Q: One arginine on a strand of the target meets both chains of this antibody Fv. The target is a winged helix DNA-binding domain-containing protein from Hyphomicrobiales.

Its sequence is: MTSEKVPPSMSQTALSDKALSILTFAAYHSLVSGETVTRVVLDDGKGHKADSQGVSEMEEAGLLSPDGERGTLTDKGEDALGKVIEAIRSAAR

The starting binder is: VH: QVQLVQSGAEVKKPGASVKVSCKASGYTDTSPKIHWVRQAPGQGLEWMGYINLKNGRAKYNEKFRGKATMTSDTSASTAYMELSSLRSDDTAVYYCARGKGNIVGFQYWGQGTTVTVSS VL: DIVMTQSPSTLSASVGDRVTITCKASQDVGMFVAWYQQKPGKAPKLLISDANKLQSGVPSRFSGSGSGTEFTLTISSLQPDDFATYFCQQDFRTVQTFGQGTKLEIK

A model of the two together, with the target as the first chain:
Amino acid sequence: MTSEKVPPSMSQTALSDKALSILTFAAYHSLVSGETVTRVVLDDGKGHKADSQGVSEMEEAGLLSPDGERGTLTDKGEDALGKVIEAIRSAAR
Amino acid sequence: QVQLVQSGAEVKKPGASVKVSCKASGYTDTSPKIHWVRQAPGQGLEWMGYINLKNGRAKYNEKFRGKATMTSDTSASTAYMELSSLRSDDTAVYYCARGKGNIVGFQYWGQGTTVTVSS
Amino acid sequence: DIVMTQSPSTLSASVGDRVTITCKASQDVGMFVAWYQQKPGKAPKLLISDANKLQSGVPSRFSGSGSGTEFTLTISSLQPDDFATYFCQQDFRTVQTFGQGTKLEIK
Repeated sequence: MTSEKVPPSMSQTALSDKALSILTFAAYHSLVSGETVTRVVLDDGKGHKADSQGVSEMEEAGLLSPDGERGTLTDKGEDALGKVIEAIRSAAR
Repeated sequence: QVQLVQSGAEVKKPGASVKVSCKASGYTDTSPKIHWVRQAPGQGLEWMGYINLKNGRAKYNEKFRGKATMTSDTSASTAYMELSSLRSDDTAVYYCARGKGNIVGFQYWGQGTTVTVSS
Repeated sequence: DIVMTQSPSTLSASVGDRVTITCKASQDVGMFVAWYQQKPGKAPKLLISDANKLQSGVPSRFSGSGSGTEFTLTISSLQPDDFATYFCQQDFRTVQTFGQGTKLEIK
């Protein structure tokens, strides 16, 4: 019996849940505003703080350019975010 | 030292097309994006999209999809924007602009290219 | 699109005055706001990044504040060189938007 977790097919590499949480938070901001974001909040000062391993994974995969409490999605990062949003919409139909 | 040098002013008739160039010199190592911003006479600033000089990918403000086509020549560090099917309300100054690192906003701007569409 | 609404549209002031220009975002944009100065016939000049970070070479009489949906640009003691049009911009979302502008005129 195998349990299937959320597949990492939204990126070109298998990202950990720590890295996926960063994309998920970016997806949250994108859905609230109705358009995708190009900036990422990594520490909101209110208890949401990205895991440093997740941030490193996103950077090494070429998805994020981090800068302290925030970051900028690369072109690849924006594409990955769009696929995440697409998957959420598809799953909720 | 980063500089953006744009092609000269253009006067066109309705229905024509125009291709504006933006040559980048100097180097930013974090974002190779060249943004295009238009400003109609007496109006504010309107973001049109960007072209990534490193990989040739473009992203468009949907308002300008089909009107503007953004391309690049990576070897010449030059971005291009072609406007098709020109109308009089395409008359504007067109700027290219570039960010610095992860800083919000555009630190570097071209001098602007005035495109005038008149019959 | 996130709408950036500036107020006032036109501001008349005298040299030495303290002036404040407000920019309201239609949705939360965090600290991802920039301020520009533009003089006639010239490209915009970046004054403030990240809501409150003064750019190199910009006089210290300029300051920015705010987060979320409300932002201000303040000039503490207006100088003759400051008469220009000012724009805010958000770049939180892929589609970037500017405020309509505030024209600062000599009284």

What surrounds that arginine?

A: R39 lies among the heavy-chain (HC) loop CDR-H3 and the light-chain (LC) loops CDR-L1 and CDR-L3. All structures and binding outcomes here are computed, not measured. Numbering is sequential along each chain, and residues without HC or LC are the target's.

Q: The first round pairs HC N102R with LC T94Q. In CDR-H3, HC N102 hydrogen-bonds to R39, S65, R70 and T72 and touches D67; in CDR-L3, LC T94 bonds to T36. What is the expected outcome?

A: Probably greatly diminished binding. No reliable pose emerges, so contacts cannot explain it. The start remains the parent, the design each round builds on.

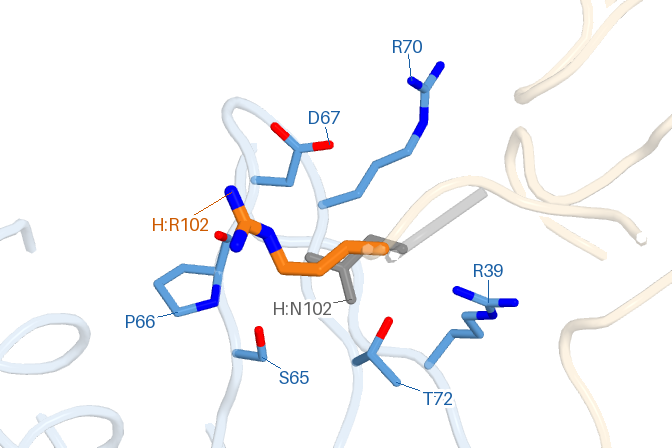
HC N102R near R39, S65, D67 and T72, with the old side chain gray, the new orange and target residues blue. Here and below, any dashes link polar atoms that lie close in one sampled model; the text counts only contacts that most of the models share.

Q: Suppose that same asparagine changes through HC N102Q, while HC K33G removes CDR-H1's salt bridges to D75 and E78. What happens?

A: Binding would probably weaken sharply. The complex is again uncertain, though losing the lysine's charge pairing is a plausible cost.

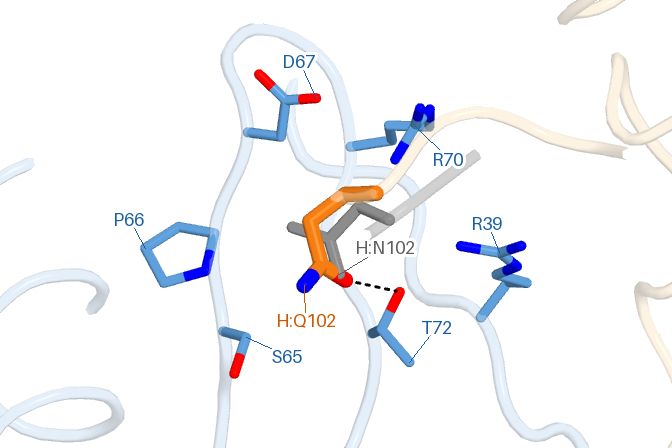
HC N102Q beside R39, S65, D67 and T72.

Q: HC G105 grazes R39, and LC F32 rests against R39 and R70. Do HC G105S and LC F32T improve on the parent?

A: No, predicted binding declines steeply. Without a dependable pose, crowding at the glycine and loss of the ring are only guesses.

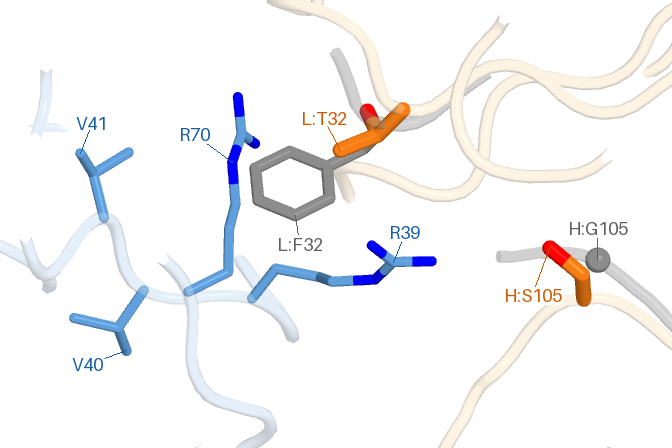
LC F32T and HC G105S with R39, V40, V41 and R70.

Q: HC I103 bonds to R39 through its backbone, while LC G30 in CDR-L1 has no steady contact. What is expected of HC I103Q with LC G30F?

A: Probably much improved binding, making this the parent. The glutamine keeps the backbone bond, and the phenylalanine settles against H29 and V41. Covering that surface may explain the gain, though neither replacement is tested alone.

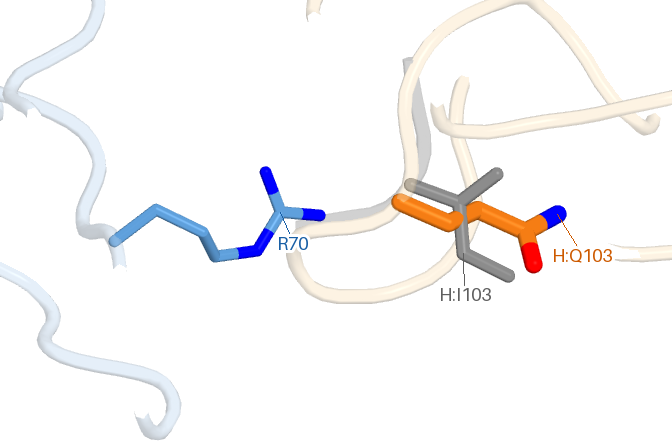
HC I103Q beside R70.

Q: LC F32 now touches R39, V41 and R70, and LC D91 forms a salt bridge with R39. Suppose LC F32H and LC D91Q are introduced?

A: Binding would probably weaken. Histidine loses the V41 contact, and glutamine hydrogen-bonds to R39 without balancing its charge. Either could loosen the grip around the arginine.

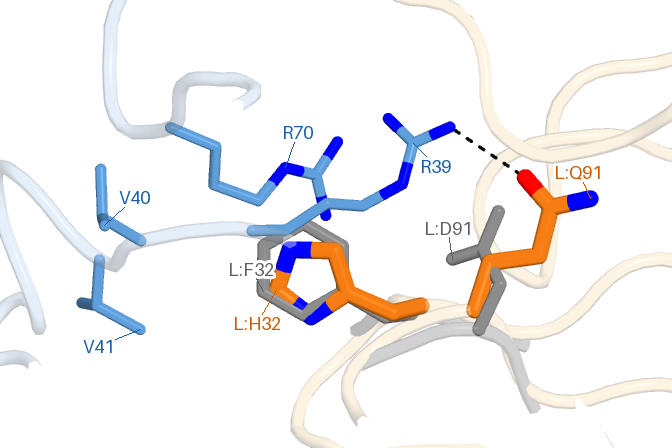
LC F32H and LC D91Q with R39, V40, V41 and R70.

Q: HC R57 in CDR-H2 pairs with D79, and LC Q27 in CDR-L1 lies against S33. Does HC R57S with LC Q27Y beat the parent?

A: Yes, predicted binding improves, and both carry forward. The salt bridge disappears and the tyrosine only brushes V32, so direct contacts explain little. The benefit may lie elsewhere: LC F30 reaches F25, and HC N102 adds contacts with S65 and T72.

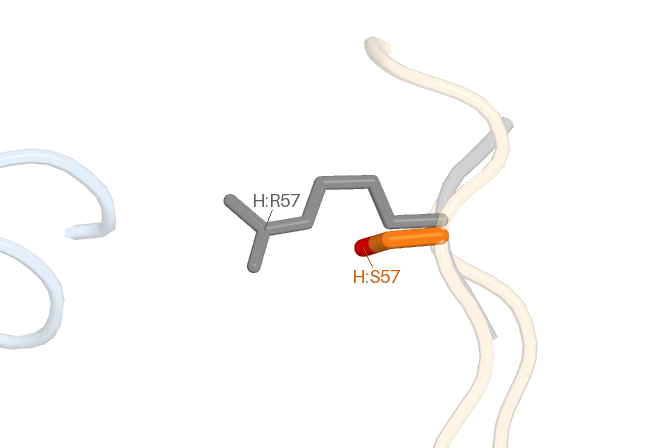
HC R57S, with the old binder laid onto the new pose and no target residue near enough to draw.

Q: HC V104 skims R39 and R70, and LC T94 hydrogen-bonds to T36. What should follow from HC V104I with LC T94R?

A: Probably diminished binding. Isoleucine packs against both target arginines and LC R94 pairs with E78, but HC Q103 loses its bond to R39 and HC N102 loses its recent gains. The added bulk may displace CDR-H3.

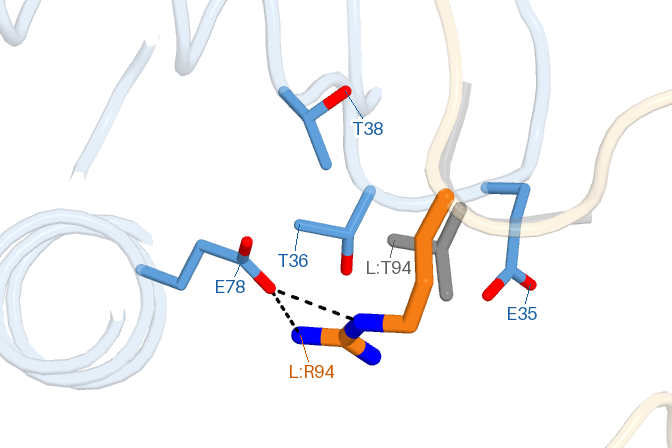
LC T94R among E35, T36, T38 and E78.

Q: LC F30 covers F25, H29 and V41, while LC D91 holds R39. What if they undergo LC F30Y and LC D91E?

A: Binding would likely weaken. Tyrosine hydrogen-bonds to H29 but leaves F25, and glutamate keeps the salt bridge. Both replacements are conservative, which suggests that exact fit matters at one position or both.

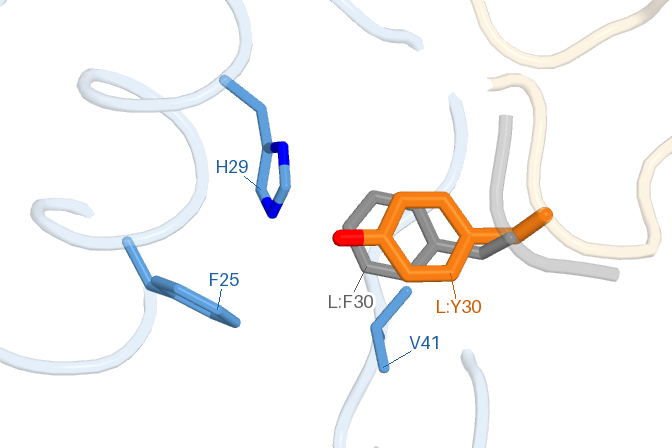
LC F30Y with F25, H29 and V41.

Q: At those same contacts, do LC F30S and LC D91F do better than the parent?

A: No, predicted binding falls far. Serine hardly reaches V41, and LC F91 offers backbone bonds to T38 and R39 but no charge. Losing the aromatic cover and the salt bridge together is the likely cause.

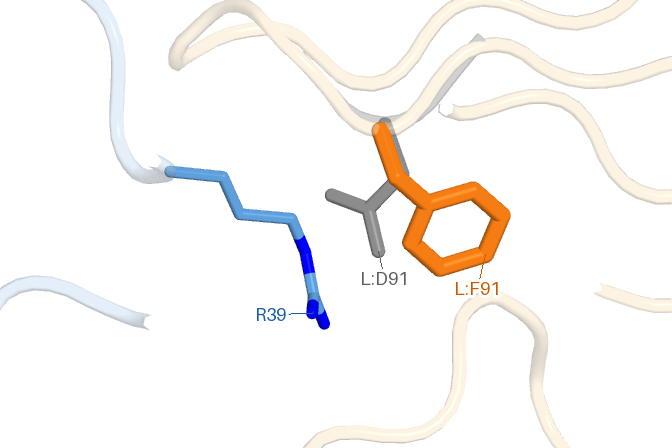
LC D91F beside R39.

Q: HC N52 hydrogen-bonds to D75, and LC D50 in CDR-L2 pairs with R70. What is the outlook for HC N52R with LC D50Y?

A: Binding is predicted to be much weaker. The arginine forms a salt bridge with D75, while the tyrosine lies against E69 and R70 with no charge to offer. HC N102 loses bonds and LC F30 leaves F25, so the new pairing apparently cannot offset the wider disruption.

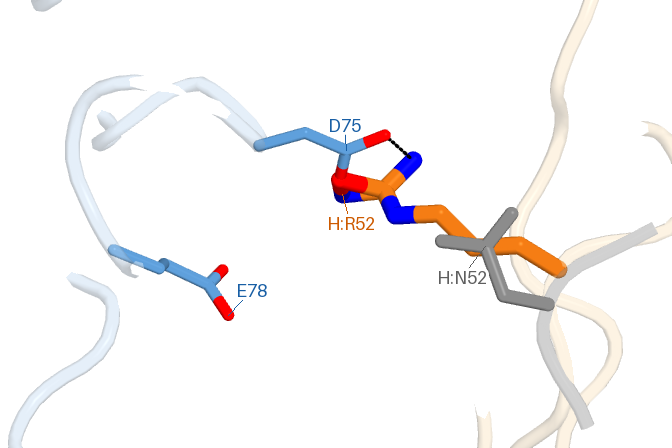
HC N52R with D75 and E78.

Q: Suppose HC V104Q alone replaces the valine that skims R39 and R70?

A: Binding would probably weaken greatly. Glutamine packs against R39, but nearby HC N102 loses hydrogen bonds to R70 and T72. Valine may be the size that lets this loop sit well, which also fits the isoleucine round.

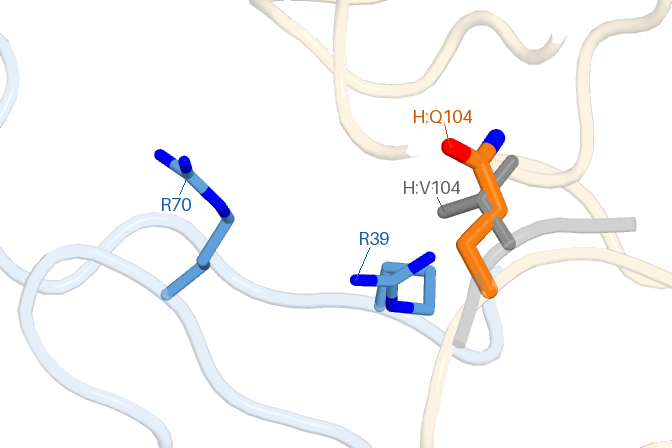
HC V104Q with R39 and R70.

Q: LC R93 in CDR-L3 lies along S33, E35 and V37. Is LC R93T an improvement on the parent?

A: Yes, modelled binding improves, and this becomes the parent. Threonine nestles against E35, T36 and V37, while HC K33, HC Y50 and HC S57 gain interactions with D75. A short, branched side chain may suit this target loop better than a long, flexible one.

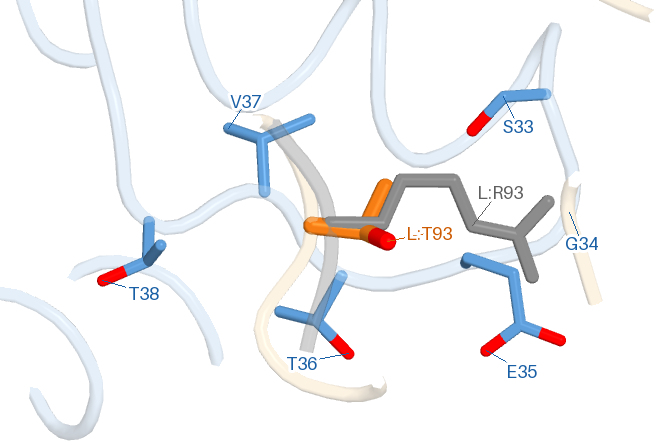
LC R93T alongside S33, E35, T36 and V37.

Q: LC T94 now shares a backbone bond with T36 and hydrogen-bonds to E78. What is expected from LC T94L?

A: Probably unchanged binding, so the parent stays. Leucine keeps the backbone bond and touches T36 and T38, perhaps making up for the lost bond to E78.

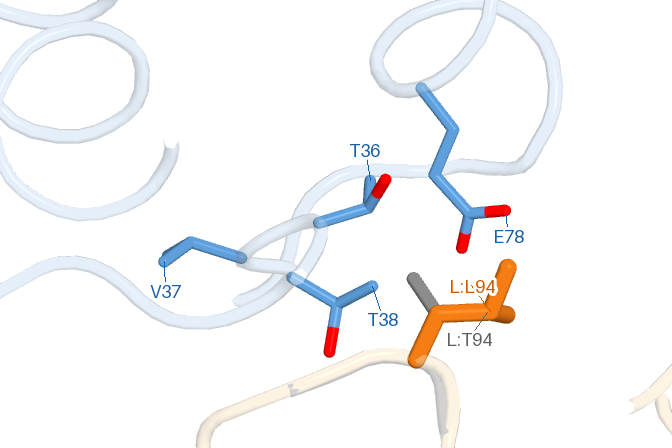
LC T94L with T36, V37, T38 and E78.

Q: Suppose that threonine takes LC T94V instead, together with HC N55S at a CDR-H2 residue that just grazes D75?

A: Probably little change at all, and neither is kept. Serine hydrogen-bonds to D75; valine touches T36, T38 and E78. The backbone bond to T36 survives again, and the threonine's hydroxyl appears dispensable.

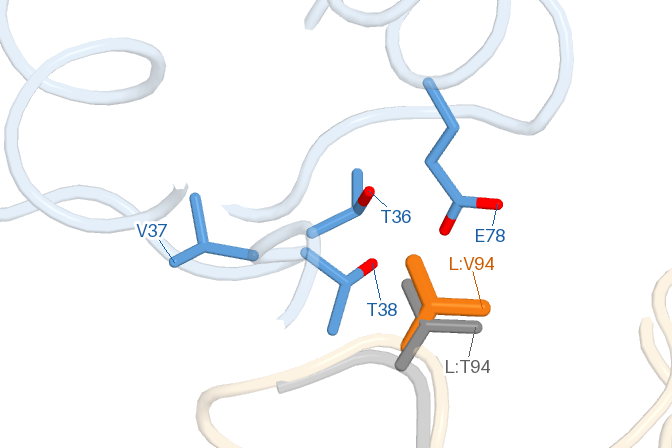
LC T94V with T36, V37, T38 and E78.

Q: LC F92 contacts H29, V37 and R39, with backbone bonds to T38 and R39. Does LC F92Y improve on the parent?

A: No, predicted binding is on a par, and phenylalanine stays. Tyrosine gives up H29 and the backbone bond to R39 but still packs against V37 and R39 and bonds to T38, which seems sufficient.

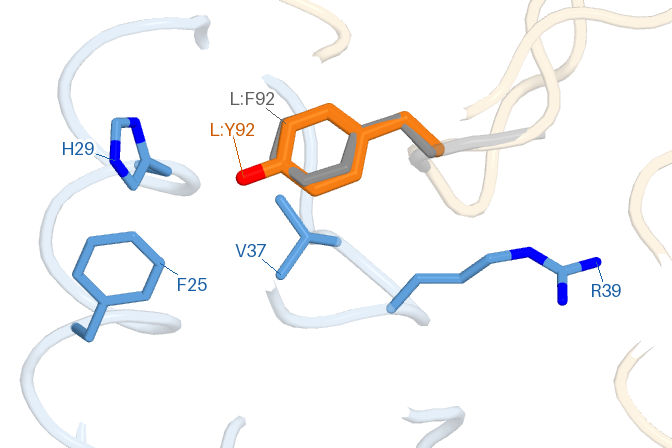
LC F92Y with F25, H29, V37 and R39.

Q: HC N102 still bonds to R39, S65, R70 and T72 and touches D67. What is the expected outcome of HC N102S?

A: Probably unchanged binding, leaving the parent in place. Serine retains the backbone bonds to R39 and R70 and exchanges those to S65 and T72 for one to D67. Another small polar residue can apparently serve here.

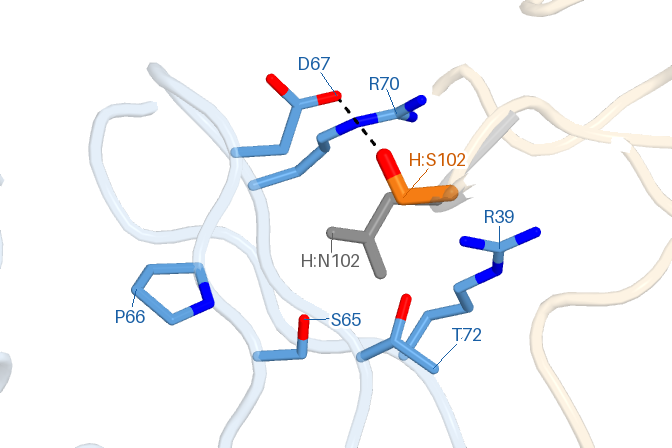
HC N102S among R39, S65, D67, R70 and T72.

Q: Which design ranks best overall?

A: The one carrying HC R57S, HC I103Q, LC Q27Y, LC G30F and LC R93T. It has a confidently modelled interface and is predicted to bind far better than the start.

Its sequence is: VH: QVQLVQSGAEVKKPGASVKVSCKASGYTDTSPKIHWVRQAPGQGLEWMGYINLKNGSAKYNEKFRGKATMTSDTSASTAYMELSSLRSDDTAVYYCARGKGNQVGFQYWGQGTTVTVSS VL: DIVMTQSPSTLSASVGDRVTITCKASYDVFMFVAWYQQKPGKAPKLLISDANKLQSGVPSRFSGSGSGTEFTLTISSLQPDDFATYFCQQDFTTVQTFGQGTKLEIK

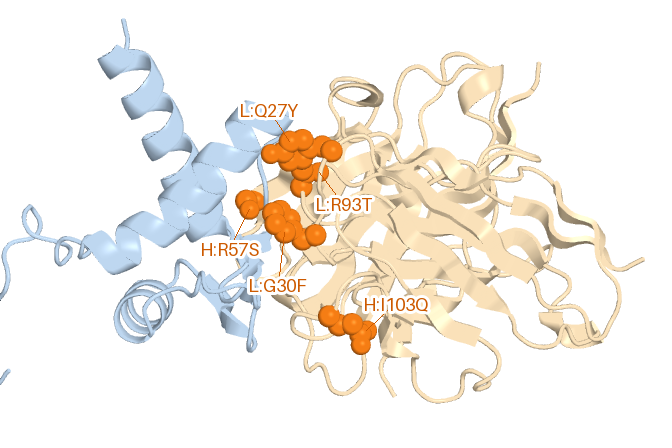
The whole final complex, with the target pale blue, the binder pale orange and side chains that differ from the start as orange spheres.

Q: What does this target want from a binder?

A: The predictions favor acids and aromatic rings around its arginines: LC D91 for R39, LC D50 for R70, and LC F32 against both. They also favor LC F30 over F25, H29 and V41, with LC Y27 against the same helix. CDR-L3 supplies backbone bonds along T36 to R39, with an aromatic at LC 92, compact threonine at LC 93, and threonine, valine or leucine at LC 94. HC 102 suits a small polar residue, while HC K33, HC K59 and the hydrogen-bond donors of CDR-H2 meet acidic D75 and E78.

The clearest thing to avoid is glutamine at HC 104. Long side chains at HC 102, and replacing HC K33, either LC acid or the phenylalanines at LC 30 and LC 32, also look unfavorable, though those predictions all come from paired replacements.